# Substitutions in a nanobody against a Eubacteriales Se/S carrier-like protein

The starting design was a 126-residue nanobody modeled against a putative Se/S carrier protein-like domain-containing protein from Eubacteriales. Its CDR3 lay across a target helix and a neighboring strand.

Target sequence, possibly one domain of the protein: MPEYVVLFYTHSGAIKFDRKAKKKGCRAELMPVPRKLSSNCGVSAKIQLDGSIHELIDDEIEKIYLICEKEYQLTYSHE

Starting nanobody: QVQLVESGGGLVQAGDSLRLSCAASGRGSSRLNMAWFRQAPGKEREFVAAINSRGTTTYYADSVRGRFTISKDNAKNTVNLRMNSLKSEDTAIYYCAATLLNLENGPGSESLYAYWGQGTQVTVSS

Computed backbone of the complex, before any changes:
Amino acid sequence: MPEYVVLFYTHSGAIKFDRKAKKKGCRAELMPVPRKLSSNCGVSAKIQLDGSIHELIDDEIEKIYLICEKEYQLTYSHE
Amino acid sequence: QVQLVESGGGLVQAGDSLRLSCAASGRGSSRLNMAWFRQAPGKEREFVAAINSRGTTTYYADSVRGRFTISKDNAKNTVNLRMNSLKSEDTAIYYCAATLLNLENGPGSESLYAYWGQGTQVTVSS
């Protein structure tokens, strides 16, 4: 099952994401941004899901990385 | 919310050219990366071509490289597939597909695409 790290512009974006994931039956883990990744906000979310992450994307999300064998692969960027 | 509408399919003879168009509409549709897939009778749907939302980076399946050209009209938010030197094996239903996700890690996976059109039939007779 794919696992992702989601980066946000703000803390409120992370909280919104956590609530949105719960509504879709997914579990998100809010955590500090991993040291290998850079972010303007110190909070990230780790989430594992069996579907498309598309339905969780909103304007508060800065970037999304796919976790592949302990490496991070950029798969979405808001710009 | 996002809608993709294909047009331009039809019946042509081998060696002819045809242009397919896919118009994207809805909130956020201008940021979509877009692709064409096709499905021949009795076969699995396969990747044809993709283009990023800016229209600057393109990808092609080996079977169509050099014959097909994908392009994007950003003003109309429309992706075109120009198909030259058509062969009978190009006969298929052609589907427009779209994603917000980056294409660089493999545009050919159907699971990358969240939005799909209804398809347009292309038939190439000998």
């Amino acid at each position: 099952m794919p696992e992702y790290v989601v980066l946000f512009y703000t803390h409120s974006g992370a909280i919104k994401f956590d609530r949105k994931a719960k509504k879709k039956g997914c579990r998100a883990e809010l955590m500090p941004v991993p040291r290998k990744l850079s972010s303007n906000c110190g909070v990230s979310a780790k989430i594992q899901l069996d579907g498309s992450i598309h339905e969780l994307i909103d304007d508060e999300i800065e970037k999304i990385y796919l976790i592949c064998e302990k490496e991070y692969q950029l798969t979405y960027s808001h710009e | 919310q996002v809608q993709l509408v294909e047009s331009g399919g039809g019946l042509v003879q081998a060696g002819d050219s045809l242009r397919l168009s896919c118009a994207a509409s809805g909130r956020g549709s201008s940021r979509l990366n877009m692709a064409w897939f096709r499905q021949a009778p009795g076969k699995e749907r396969e990747f044809v071509a993709a283009i990023n939302s800016r229209g600057t980076t393109t990808y092609y399946a080996d079977s169509v490289r050099g014959r097909f050209t994908i392009s994007k009209d950003n003003a109309k938010n429309t992706v075109n597939l120009r198909m030259n030197s058509l062969k009978s094996e190009d006969t298929a239903i052609y589907y427009c597909a779209a994603t917000l996700l980056n294409l660089e890690n493999g545009p050919g996976s159907e699971s990358l695409y969240a939005y799909w059109g209804q398809g347009t039939q292309v038939t190439v007779s000998s």

Numbering is sequential along each chain and follows no antibody scheme. On the helix, target H54 took hydrogen bonds from binder T99 and the L100 backbone, while binder L100, L101 and A114 packed around it. L100 also touched target I57. Along the strand, binder N102 paired backbone to backbone with target T75, and binder N105 rested on target Q73 and hydrogen-bonded to the backbone of target L74.

All structures and binding effects here were computed, and none was tested experimentally. Each candidate was made from the best design up to that point, called the parent.

## 1. N102L

Predicted binding after N102L was far better than that of the parent. The asparagine had contacted only target T75. Leucine kept that packing and the backbone hydrogen bond while also reaching target L74 and Y76, so a nonpolar side chain probably covered this stretch of strand better than an amide. This candidate became the parent.

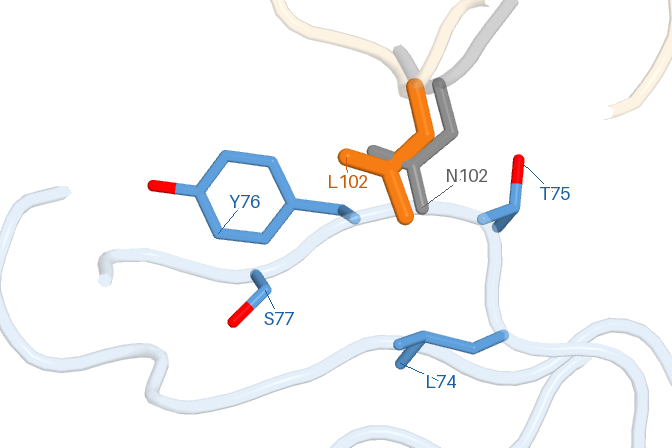
N102L, with the old side chain in gray, the new one in orange, and target L74, T75, Y76 and S77 in blue. Only one of the repeated predictions is pictured each time, with dashes for its possible hydrogen bonds; the discussion ignores those that don't recur across predictions.

## 2. R31I

R31I, in CDR1, seemed to diminish modeled affinity. In the parent, the arginine hydrogen-bonded to target Y76 and the H78 backbone, and lay against H78. Isoleucine, shorter and without a polar group, made no lasting contact, which likely explained the loss. R31 stayed.

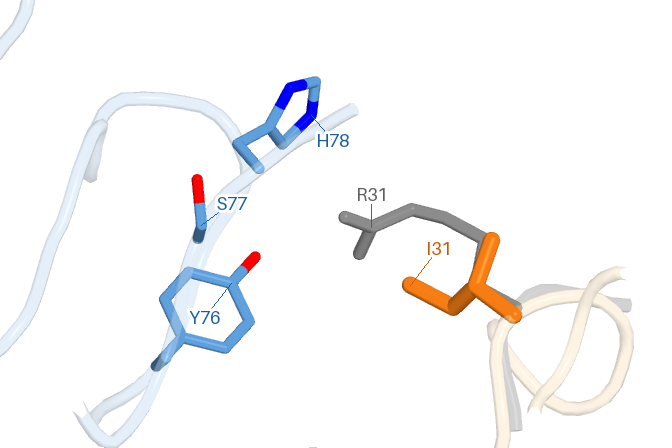
R31I beside target Y76, S77 and H78.

## 3. T57S

Carrying T57S, the binder was expected to attach about as firmly as the parent. Neither threonine nor serine at this CDR2 position engaged the target consistently, so the missing methyl group apparently mattered little. The substitution was not carried forward.

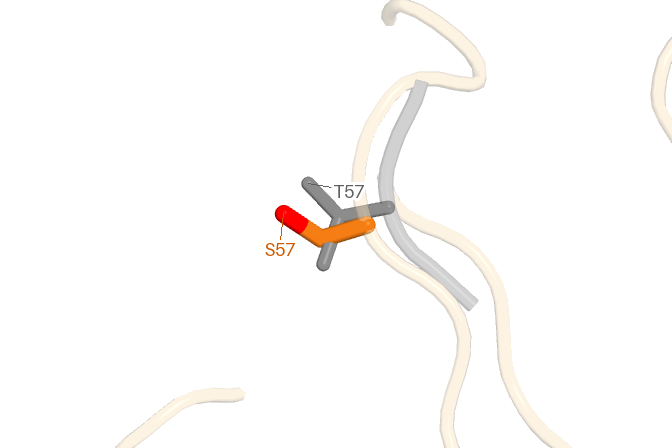
T57S, with no target residue near enough to draw.

## 4. L112I

When L112I was introduced, the modeled complex was about as tight as before. This CDR3 leucine only grazed target H54, and its isomer did the same, suggesting that such a marginal contact tolerated a change in branching. The parent was retained.

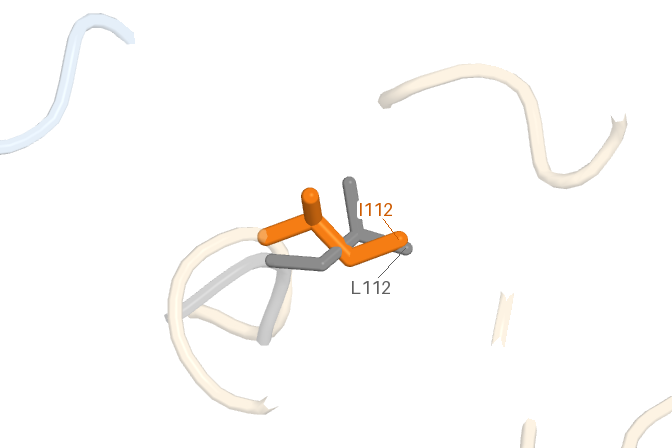
L112I, with no target residue within drawing range.

## 5. L101T

The predicted affinity conferred by L101T trailed far behind the parent's. The CDR3 leucine had packed against target H54, whereas the threonine variant could not be placed reliably on the target. A smaller, more polar side chain may have left the histidine poorly covered. L101 was kept.

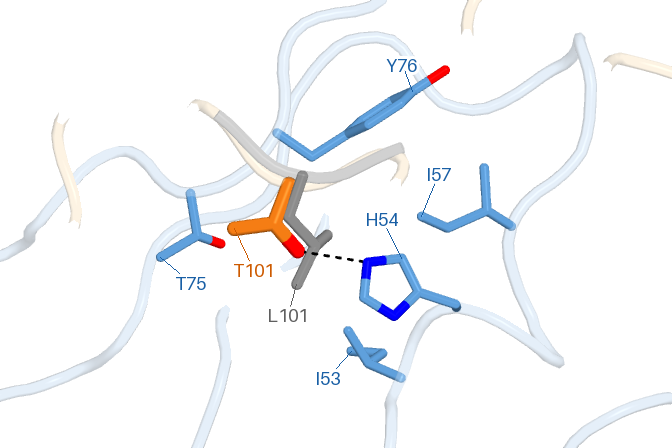
L101T with target I53, H54, I57, T75 and Y76.

## 6. R31L

With R31L installed, the nanobody was predicted to be an inferior binder. Leucine lost arginine's hydrogen bonds to target Y76 and the H78 backbone, and did not maintain the packing on H78. As with isoleucine, an aliphatic group seemed a poor replacement for a long hydrogen-bond donor, and the parent stood.

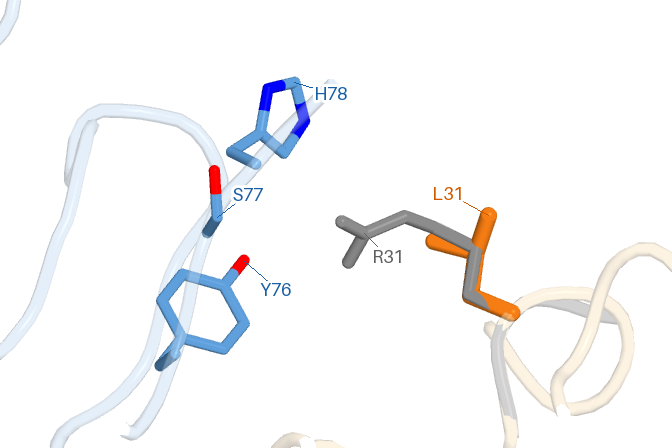
R31L next to target Y76, S77 and H78.

## 7. R31Y

Computed binding after R31Y was far worse than that of the parent. Arginine had engaged target Y76 and H78, but with tyrosine no dependable binding arrangement emerged. Although tyrosine can donate a hydrogen bond, its rigid ring may not have fitted where the flexible arginine did. The candidate was dropped.

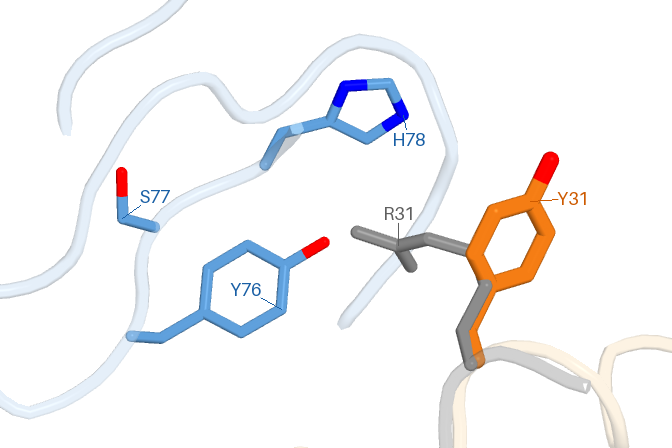
R31Y alongside target Y76, S77 and H78.

## 8. T99S

T99S, in CDR3, seemed to leave predicted affinity intact. Serine preserved threonine's hydrogen bond to target H54, which suggested that their shared hydroxyl mattered more than threonine's methyl group. With no clear gain, T99 remained.

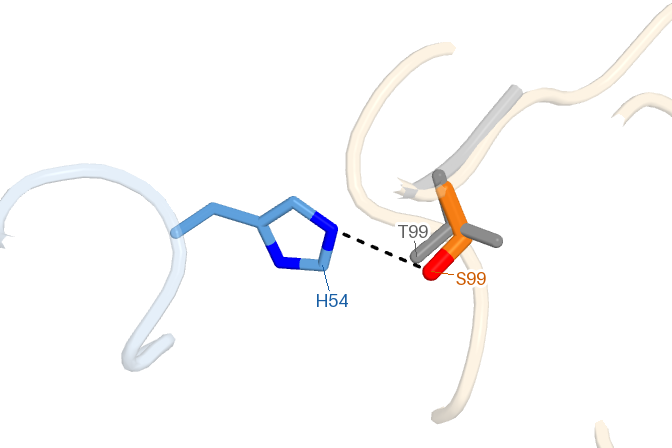
T99S beside target H54.

## 9. G28L

Carrying G28L, the binder was predicted to attach more firmly. The CDR1 glycine had made no stable contact, while leucine settled against target I57. Hydrogen bonds also appeared from binder R27 to the backbones of target H54 and I57, and from binder R31 to target H78. The gain may therefore have combined hydrophobic packing with better positioning of the loop. This candidate, G28L/N102L, became the parent.

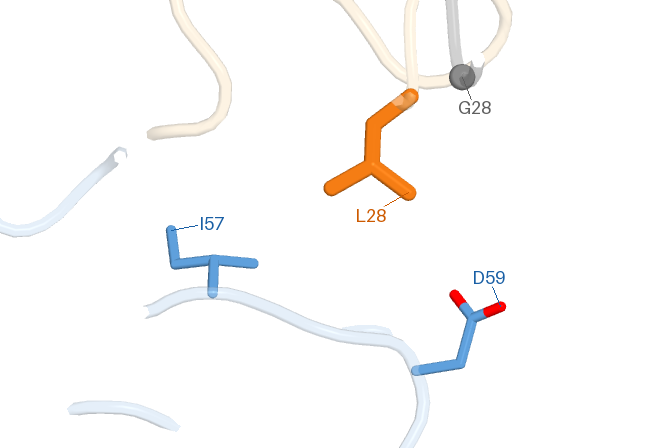
G28L with target I57 and D59.

## 10. L100T

When L100T was introduced, the complex was computed to be far weaker. In the parent, this CDR3 leucine bridged target H54, I57 and Y76, and its backbone hydrogen-bonded to H54. The threonine variant had no trustworthy placement, plausibly because its short polar side chain could not span helix and strand. L100 stayed.

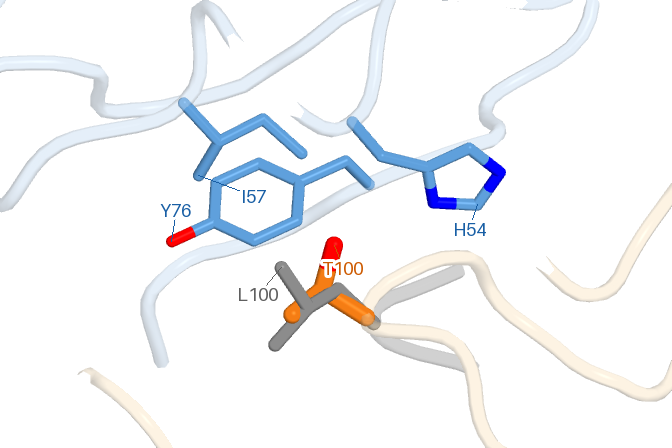
L100T among target H54, I57 and Y76.

## 11. R31L

The modeled affinity conferred by R31L, now on the G28L/N102L parent, trailed that parent's. This time leucine did pack against target H78, but the hydrogen bonds to Y76 and H78 were gone. Binder L28 gained contact with target D58, while binder L102 lost target Y76. Packing apparently could not make up for arginine's polar interactions, and R31 was retained.

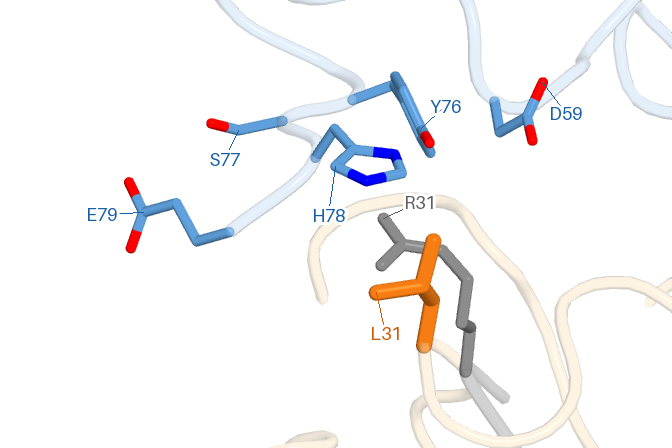
R31L with target D59, Y76, S77, H78 and E79.

## 12. L101A

With L101A installed, the nanobody was expected to be a far inferior binder. The parent's leucine lay against target H54 and T75, and the alanine variant yielded no convincing complex. Since nonpolar alanine and polar threonine both fared badly, lost bulk was a likelier common cause than polarity. The parent was unchanged.

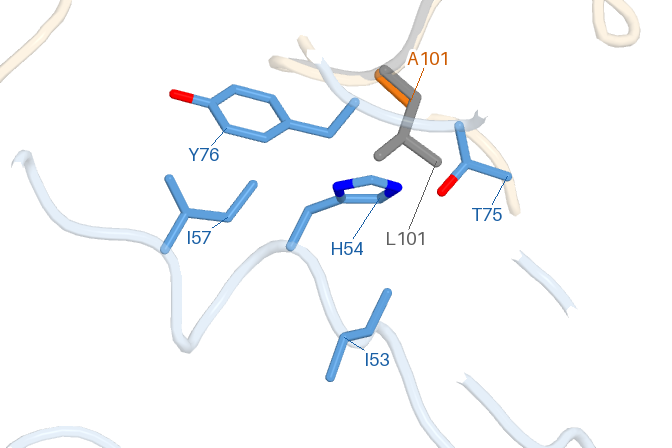
L101A with target I53, H54, I57, T75 and Y76.

## 13. L102P

Predicted binding after L102P was far worse than the parent's. Leucine had covered target L74, T75 and Y76 and paired with the T75 backbone, but the proline variant could not be positioned with confidence. Proline lacks an amide hydrogen and restricts backbone geometry, either of which could have disrupted that pairing. L102 was kept.

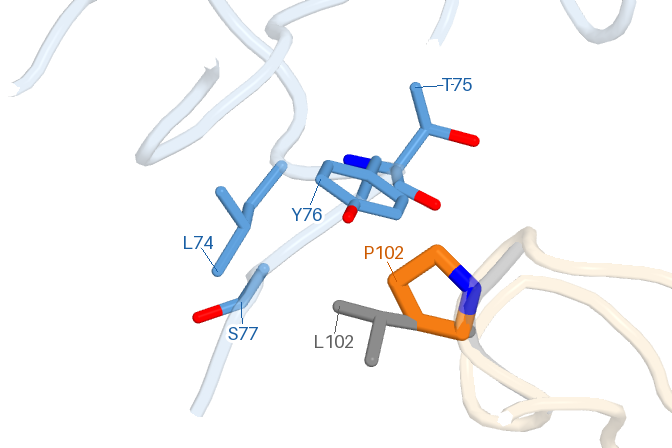
L102P laid onto the parent's pose, beside target L74, T75, Y76 and S77.

## 14. L102F

L102F seemed to diminish computed affinity sharply. Phenylalanine kept leucine's contacts and added target S77, whose backbone also gained a hydrogen bond from binder R31. However, hydrogen bonds were lost from binder R27 to the target H54 backbone and from binder N105 to the target L74 backbone. The larger ring may have shifted both loops, so that touching more of the strand gave a poorer overall fit. The candidate was set aside.

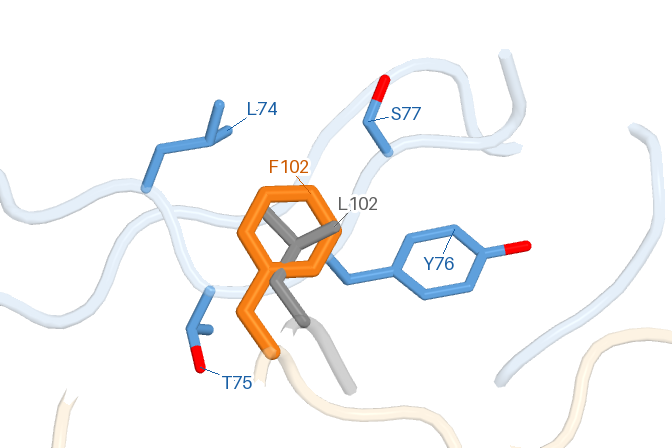
L102F against target L74, T75, Y76 and S77.

## 15. L28I

Carrying L28I, the binder was predicted to attach far less firmly. Isoleucine lost leucine's hold on target I57. Binder R27 also lost its bonds to the target H54 and I57 backbones, and binder R31 its bond to the target H78 backbone, although binder L101 gained packing on target I53. Branching closer to the backbone may have displaced CDR1. L28 stayed.

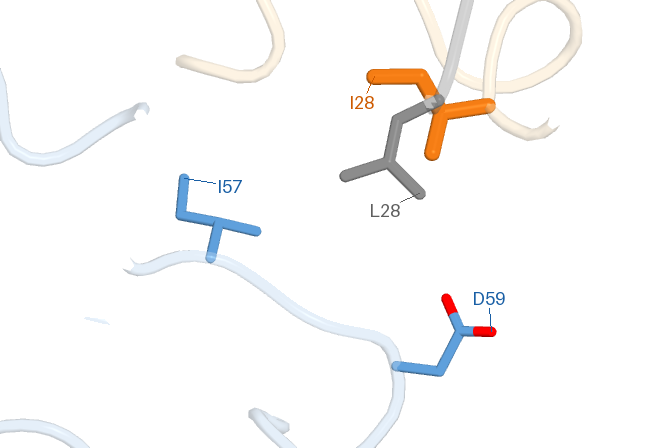
L28I near target I57 and D59.

## 16. G108P

When G108P was introduced, the modeled complex was weaker. Neither residue at this CDR3 position made a persistent target contact, yet binder N105 lost its packing on target Q73 and its bond to the target L74 backbone. The effect was probably indirect, with proline disfavoring a loop shape that glycine allowed. G108 was retained.

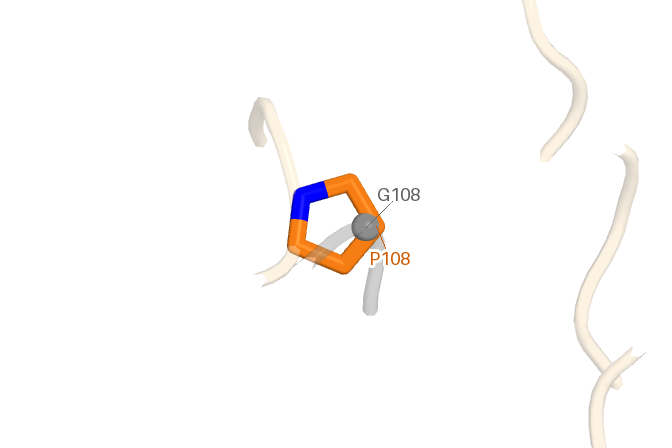
G108P, with no target residue close enough to show.

## 17. L28A

The predicted affinity conferred by L28A fell short of the parent's. Alanine did not maintain contact with target I57, presumably for lack of reach. Binder R27 lost its bond to the target H54 backbone and binder R31 lost a bond to target H78, while binder L101 picked up target I53. The penalty was milder than with isoleucine, perhaps because CDR1 kept more of its bonding to the target backbone. The parent stood.

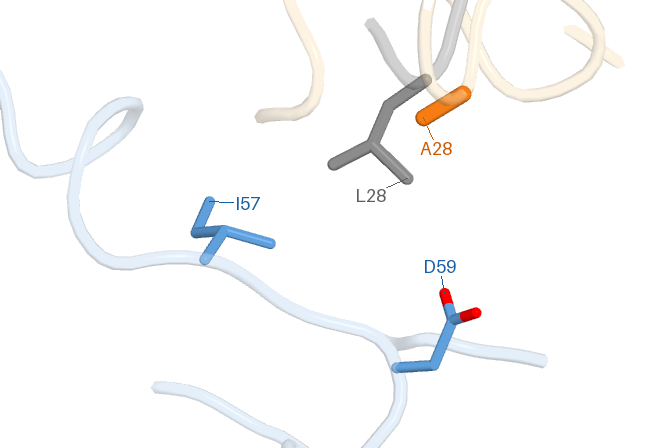
L28A near target I57 and D59.

## The final design and what the target wants

The best design overall was G28L/N102L. It was predicted to bind far better than the start, with moderate confidence in its modeled interface.

Final nanobody: QVQLVESGGGLVQAGDSLRLSCAASGRLSSRLNMAWFRQAPGKEREFVAAINSRGTTTYYADSVRGRFTISKDNAKNTVNLRMNSLKSEDTAIYYCAATLLLLENGPGSESLYAYWGQGTQVTVSS

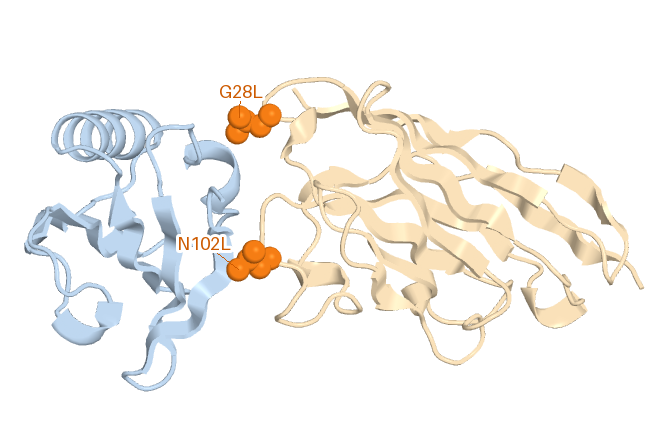
The final complex, with the target in pale blue, the binder in pale orange, and the G28L/N102L side chains as orange spheres.

The predictions favor a run of CDR3 leucines joining the target's helix and strand: L100 on target H54, I57 and Y76, L101 on target H54 and T75, and L102 along target L74 to Y76, with its backbone free to pair with T75. Around these, they are consistent with a small hydroxyl residue at binder position 99, with binder A114 and Y115 against target H54, and with a glycine at 108 that seems to help binder N105 reach the strand.

In CDR1, they favor leucine at 28 to pack on target I57 and arginine at 31 to hydrogen-bond with target Y76 and H78, accompanied by binder R27 bonding to the target backbone. They disfavor smaller residues at binder positions 100 and 101, proline at 102 or 108, phenylalanine at 102, isoleucine, alanine or glycine at 28, and aliphatic residues or tyrosine at 31. Conservative substitutions at binder positions 57 and 112 made no appreciable predicted difference.